# Shaping a minibinder against a Microvirga anti-sigma factor

The target is an anti-sigma factor from Microvirga aerophila, possibly just one domain of it.

Target sequence: MLGFLLGWSVRNFDIPPLGASAQVRALKHDATSAHRLLAAGGLASAFLTAEEAQLQRWVQRRVGGSFKIPDLSEFGMRFMGGQILPYKQDNAVALLLYRDDKGGRVTVYLRAGEHGQTRLHSARLDDTLVFYWLDSRCGYVVAAAPDLERLSNIAKAVYDYFERPSDDGARL

Starting binder sequence: QNFTREDRRIIRESYRLIERVKDPRLKRELRHALREIIREQRESGSGSSFALRLLKFIIIPALQNQ

Predicted complex (target, then binder):
């Protein structure tokens, strides 16, 4: 009898064999790759030049709802720039880069057109630590060098920003 | 591995442009990032690579306009 498959699936927060596992793997992989390129010194200011208002309008048109660049200044992180790229048909990726005074970098990756509902999770992919989640609108990743305590605090703030109930004051 | 013809072009052009970067620290960082992207693409086996699109649409034009 194959009862072990059913028990194993339930107990290990089993990832369904279709869709969700591959979706999450691709989300983490793509965001990590983007972080490595954007975190390379010197290129961010030349590349991430979307005006903040334009960036917000682009994201809103593609994912709906209100979108504002998360303010991470309480963590010593200054917004360095962002960009919108097409991702598959009619979908978009938003890339945001932040930097502190010591040259530490954090990227925030939003991918429209993916659907799910998870809590905030973390994973380490070699030299990159990521925090990620899905909601009904997007997949989200916050990535940086591995400093778990600091990145968890930053990622929680980003998570709370995007997952707060939509009232008029919180997102505008 | 299973890179498309377009992916191979993007990778070759990226290496070519990175080698012309004057700042040696930036050059090393970009080489490392590109190598890691290639390794992850091979190991994952999945076809989609957002990082290659980032190279194509953003990094390569930025380096060309130096």

Every structure and binding effect described here is a computer prediction, not a measurement.

## Helix 2, the loop and helix 3

What does E40S do in the binder's second helix? Predicted binding is essentially unchanged, so the starting design remains the baseline. E40 forms a salt bridge with target R36 and a hydrogen bond with target S33, but it also sits near the negative charge of target D126. Serine gives up all of this and hydrogen bonds to target H29 instead. The losses and gains may simply cancel.

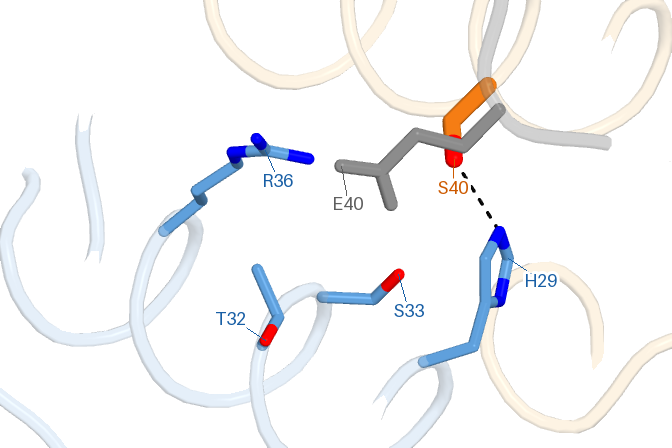
The E40S swap beside target H29, T32, S33 and R36, with the old side chain in gray, the new one in orange and target residues in blue. In every panel, a dashed line is a polar contact in that particular model; the text goes by what most predictions agree on, which may be fewer bonds.

How do S46V in the loop and I58M in helix 3 fare together? This mutant outperforms the baseline in silico by a wide margin and replaces it. S46 has no lasting contact, whereas V46 rests against target H29 and makes a backbone hydrogen bond with it. I58 touches target F47, Q83 and L85, while M58 keeps F47 and turns to target L37 and L43, a greasy patch that plausibly suits flexible methionine. The binder also shifts, bringing its L54, F57 and P61 against target L95, F47 and A46, respectively. The gain belongs to the pair, as neither swap is tested alone.

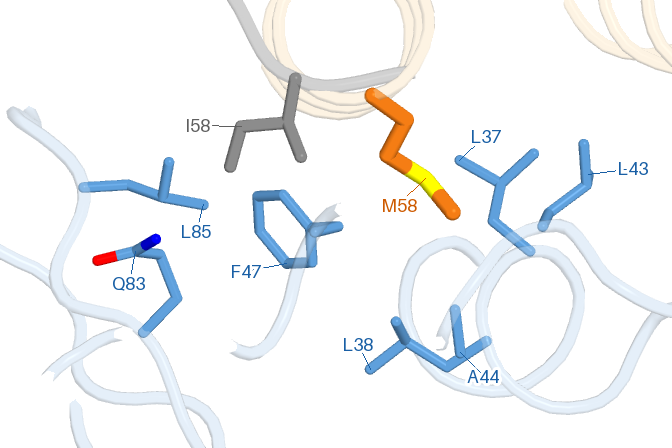
The I58M swap among target L37, L38, L43, A44, F47, Q83 and L85.

## Where helix 3 begins

What happens with F50Q, near the start of helix 3? The swap is predicted to weaken binding and is dropped. F50 lies between helical D30 and strand residues L85, Y87, V93 and Y109 of the target. Glutamine keeps D30 and Y87 and adds a hydrogen bond to the backbone of target P86, but loses the rest. One polar bond seems a poor trade for a ring that fills a largely hydrophobic pocket.

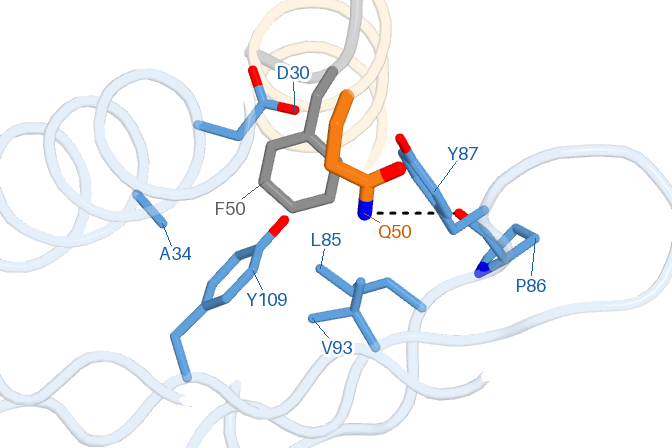
The F50Q swap near target D30, L85, P86, Y87, V93 and Y109.

What about F50Y, paired with A33E in helix 2? The mutant performs about level with the baseline in silico and is not kept. Y50 stays against target D30 and Y109, hydrogen bonding to the latter, but leaves target L85, Y87 and V93. E33 leans on target L37, which alanine only grazes. Tyrosine may be an acceptable ring here, though E33 could be masking a cost.

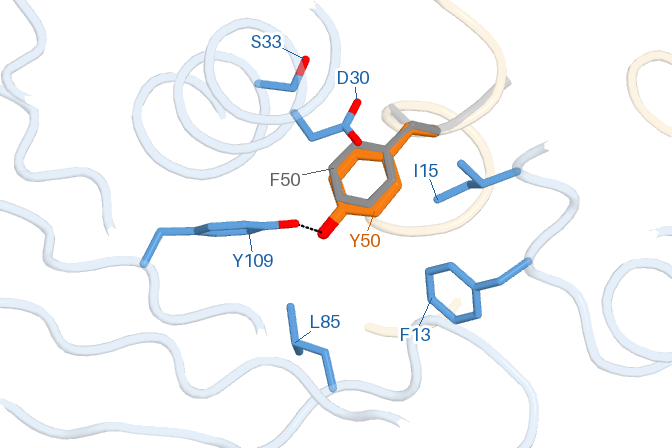
The F50Y swap near target D30, S33, L85 and Y109, with the old binder overlaid on the new pose.

What comes of G47Y in the loop with A51H in helix 3? Predicted binding is sharply reduced, and the baseline stays. Binder G47 only brushes target H29 and D30, as A51 does target S33 and L37. The mutant cannot be placed on the target with any confidence, so there are no new contacts to read. Both small residues face a target helix, and a ring at either position may be too bulky.

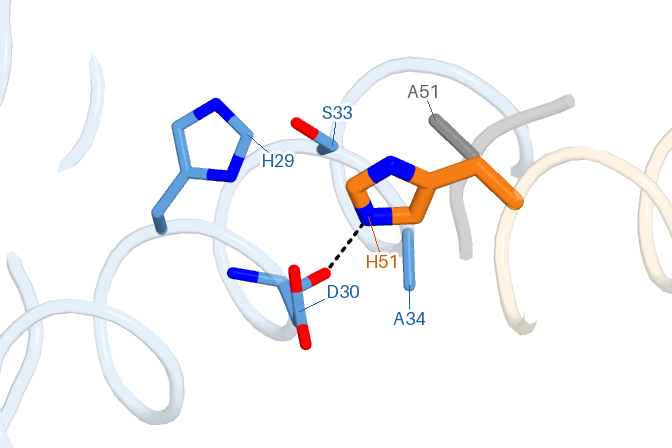
The A51H swap next to target H29, D30, S33 and A34.

And if F50Y comes with A51F? This mutant underperforms badly in silico and is set aside. The baseline's F50 pocket contacts and light A51 contacts give way to a complex too uncertain to interpret. Since tyrosine at 50 is tolerated alongside A33E, suspicion falls on the larger residue at 51, although this pair cannot prove it.

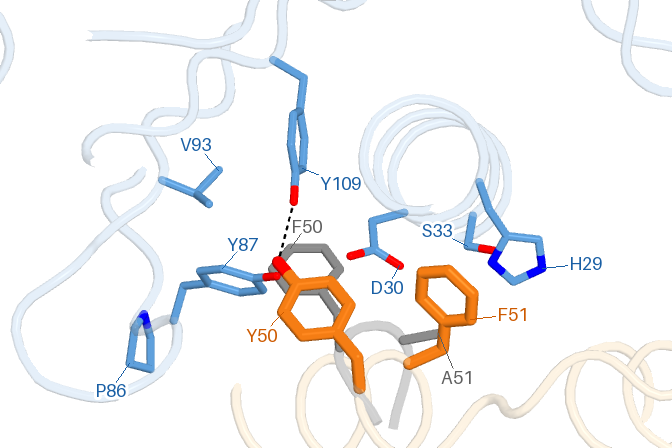
The F50Y and A51F swaps near target H29, D30, S33, Y87, V93 and Y109.

How does the loop respond to V46S and G47L? The pair is predicted to weaken binding, so the baseline holds. Returning to serine removes both the packing and the backbone hydrogen bond with target H29, and L47 finds no stable partner. The binder moves, and its L54 loses target F47 and L95 while its L55 loses target L37. This fits a role for V46 as an anchor, but replacing a flexible glycine could also matter.

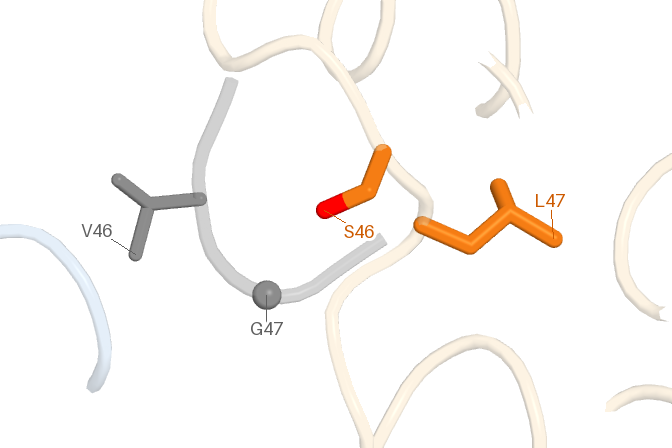
The V46S and G47L swaps, with the old binder overlaid on the new pose and no target residue near enough to draw.

What is the effect of F50H? Predicted binding is reduced, and phenylalanine stays. Histidine retains target D30, Y87 and Y109 and hydrogen bonds to Y109, but lets go of target L85 and V93. Tyrosine makes a similar trade without an overall loss, albeit with a second swap, so histidine's smaller, more polar ring may be the difference.

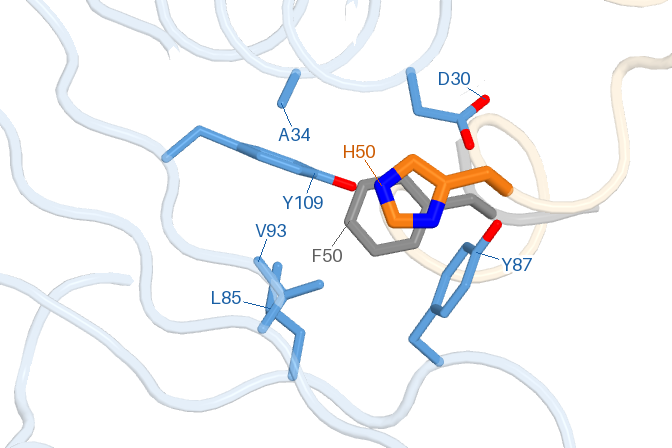
The F50H swap among target D30, A34, L85, Y87, V93 and Y109.

## Along the face of helix 3

Where do F50L and L55I leave the design? The mutant underperforms heavily in silico and is discarded. The contacts hardly explain why: L50 keeps all of phenylalanine's partners except target L85, and I55 meets target L37 just as leucine does. Leucine may fill the pocket less well than a flat ring, or beta-branched isoleucine may sit poorly in the helix.

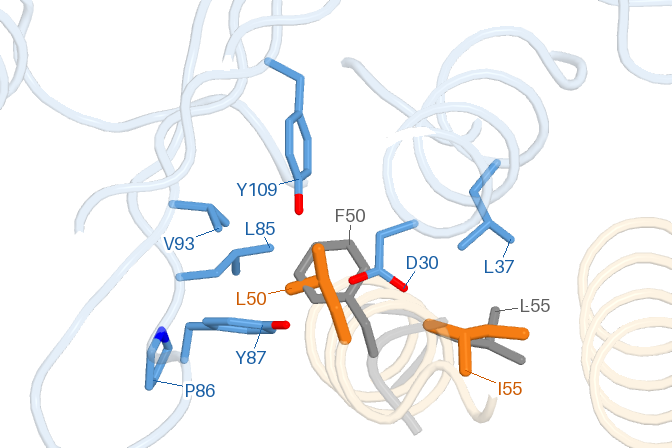
The F50L and L55I swaps near target D30, L37, L85, Y87, V93 and Y109.

What do L54Y and M58L do, a helical turn apart? They are predicted to weaken binding greatly, and neither is kept. In the baseline, L54 nestles among target A34, L37, F47 and L95, while M58 covers target L37, L43 and F47. The mutant has no reliable bound arrangement. Tyrosine may be too large and polar for its slot, and leucine may lack methionine's reach, but their effects cannot be separated.

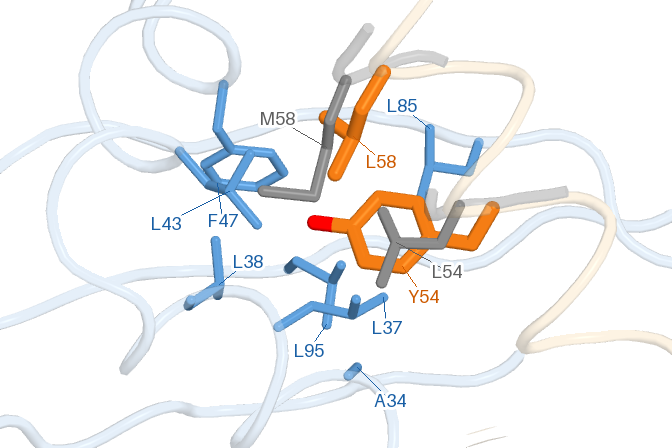
The L54Y and M58L swaps among target A34, L37, L43, F47, L85 and L95.

How does F57R play out in the same helix? Predicted binding is improved, making this mutant the new baseline. F57 touches target F47, Q83 and L85. Arginine keeps only L85, while neighboring binder M58 picks up target L38. No salt bridge appears, so the contacts leave the gain largely unexplained. Perhaps this position lies at the rim, where arginine can lay its carbon chain on the target and keep its charge in water.

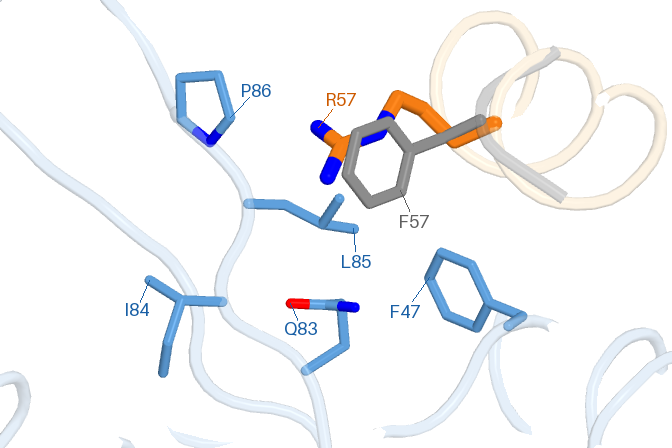
The F57R swap beside target F47, Q83, I84, L85 and P86.

## Helices 2 and 3 and the loop between them

Does H32T in helix 2 make a difference? Predicted binding stays about the same, as does the baseline. Neither histidine nor threonine holds a contact with the target, which probably explains the indifference.

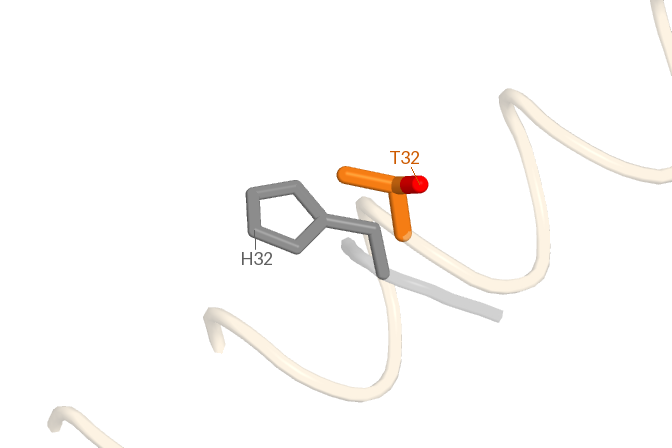
The H32T swap, with no target residue close enough to be shown.

What does A51F do by itself? It is predicted to weaken binding severely and is rejected. Alanine just reaches target S33 and L37, and with phenylalanine no credible pose emerges. This isolates a swap previously seen only in a pair. Together with the mutant carrying A51H, it suggests that the sparse contacts at 51 mark a tight gap with no room for a ring.

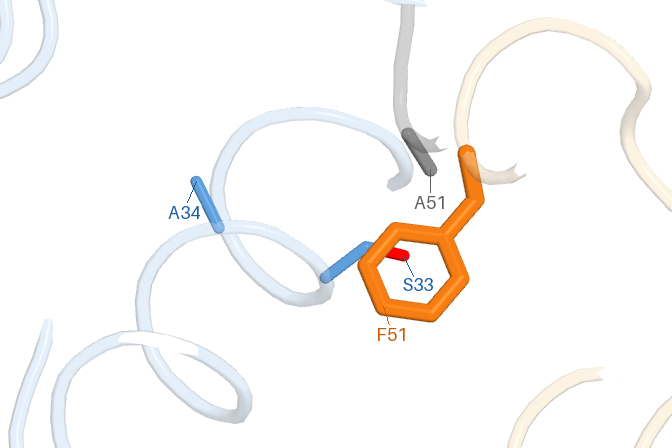
The A51F swap facing target S33 and A34.

What follows from L30K in helix 2 with L54F in helix 3? Predicted binding is greatly reduced, leaving the baseline in place. Position 30 abandons target L43, with lysine instead touching target F47 and hydrogen bonding to the backbone of target A46. F54 keeps target L37 and L95 but loses A34, F47 and L85. As the binder shifts, its F50 slips off target V93 and Y109, and a new salt bridge from binder R53 to target D30 evidently does not compensate. Either swap could be responsible for unseating the hydrophobic face.

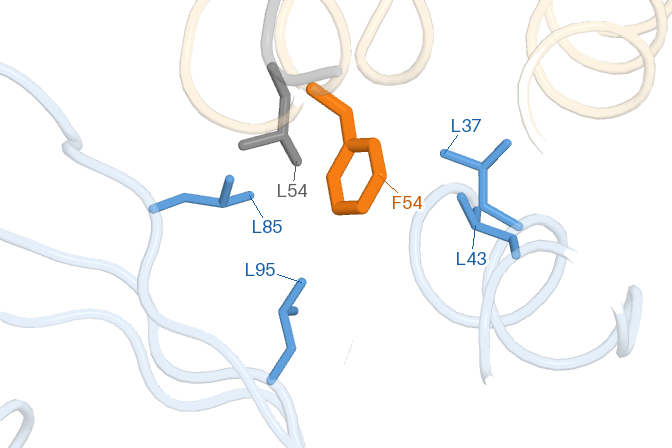
The L54F swap near target L37, L43, L85 and L95, with the old binder overlaid on the new pose.

How does I37T fare in helix 2? The mutant outperforms the baseline in silico and takes its place. In the baseline pose I37 has no persistent contact, whereas threonine hydrogen bonds to target R36. Binder E40 also settles against R36, and M58 trades target L38 for A44. A small hydroxyl-bearing side chain seems a better neighbor for this arginine than an unused hydrophobic one.

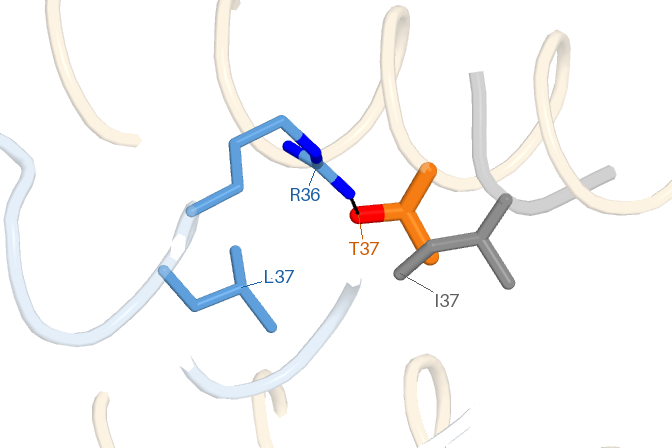
The I37T swap next to target R36 and L37.

What about L30F in helix 2 together with G45D in the loop? The pair is predicted to strengthen binding and is carried forward. F30 lies against target L43, as leucine does, perhaps covering it more fully. Position 45 makes no regular contact before or after, but adjacent binder S44 gains a hydrogen bond to target H29. Aspartate might help by settling the loop, though neither swap can claim the gain alone.

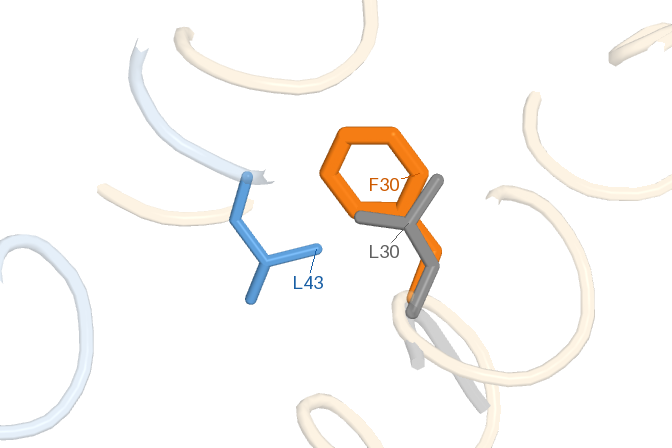
The L30F swap against target L43.

## The whole interface

That mutant is the best design overall, carrying L30F, I37T, G45D, S46V, F57R and I58M. It far outperforms the starting design in silico, and its interface is modelled with confidence.

Final binder sequence: QNFTREDRRIIRESYRLIERVKDPRLKREFRHALRETIREQRESDVGSSFALRLLKRMIIPALQNQ

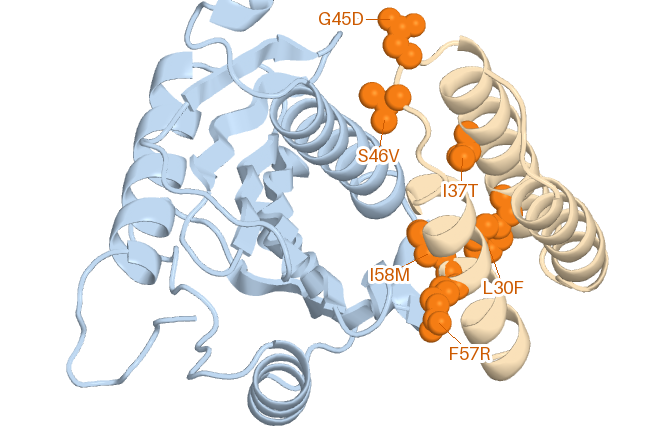
The final complex, with the target in pale blue, the binder in pale orange and side chains that differ from the start as orange spheres.

## What this target wants

The predictions favor a hydrophobic face on helix 3. Binder position 50 does best with a six-membered aromatic ring, phenylalanine or possibly tyrosine, in the pocket of target D30, L85, V93 and Y109. L54 fits among target A34, L37, F47, L85 and L95, with L55 also on L37. M58 spans target L37, L43, A44 and F47, and P61 extends the contact to target A46 and F47. At 57, beside target L85 and P86, arginine is preferred to phenylalanine.

Around that core, the models favor a hydrophobic residue at 30 against target L43 and a loop that grips the target helix: V46 on target R25, A26 and H29, with S44 and S48 hydrogen bonding to target H29 and D30, respectively. Polar residues suit the area near target R36, where binder E40 forms a salt bridge. Threonine is favored at 37, though its hydrogen bond does not persist in the final model.

The predictions argue most clearly against bulk at 51, and against glutamine or histidine at 50. Rings at 54 and large residues in place of G47 also look risky, although they appear only in paired swaps. New polar bonds do not seem to repay the loss of snug hydrophobic packing.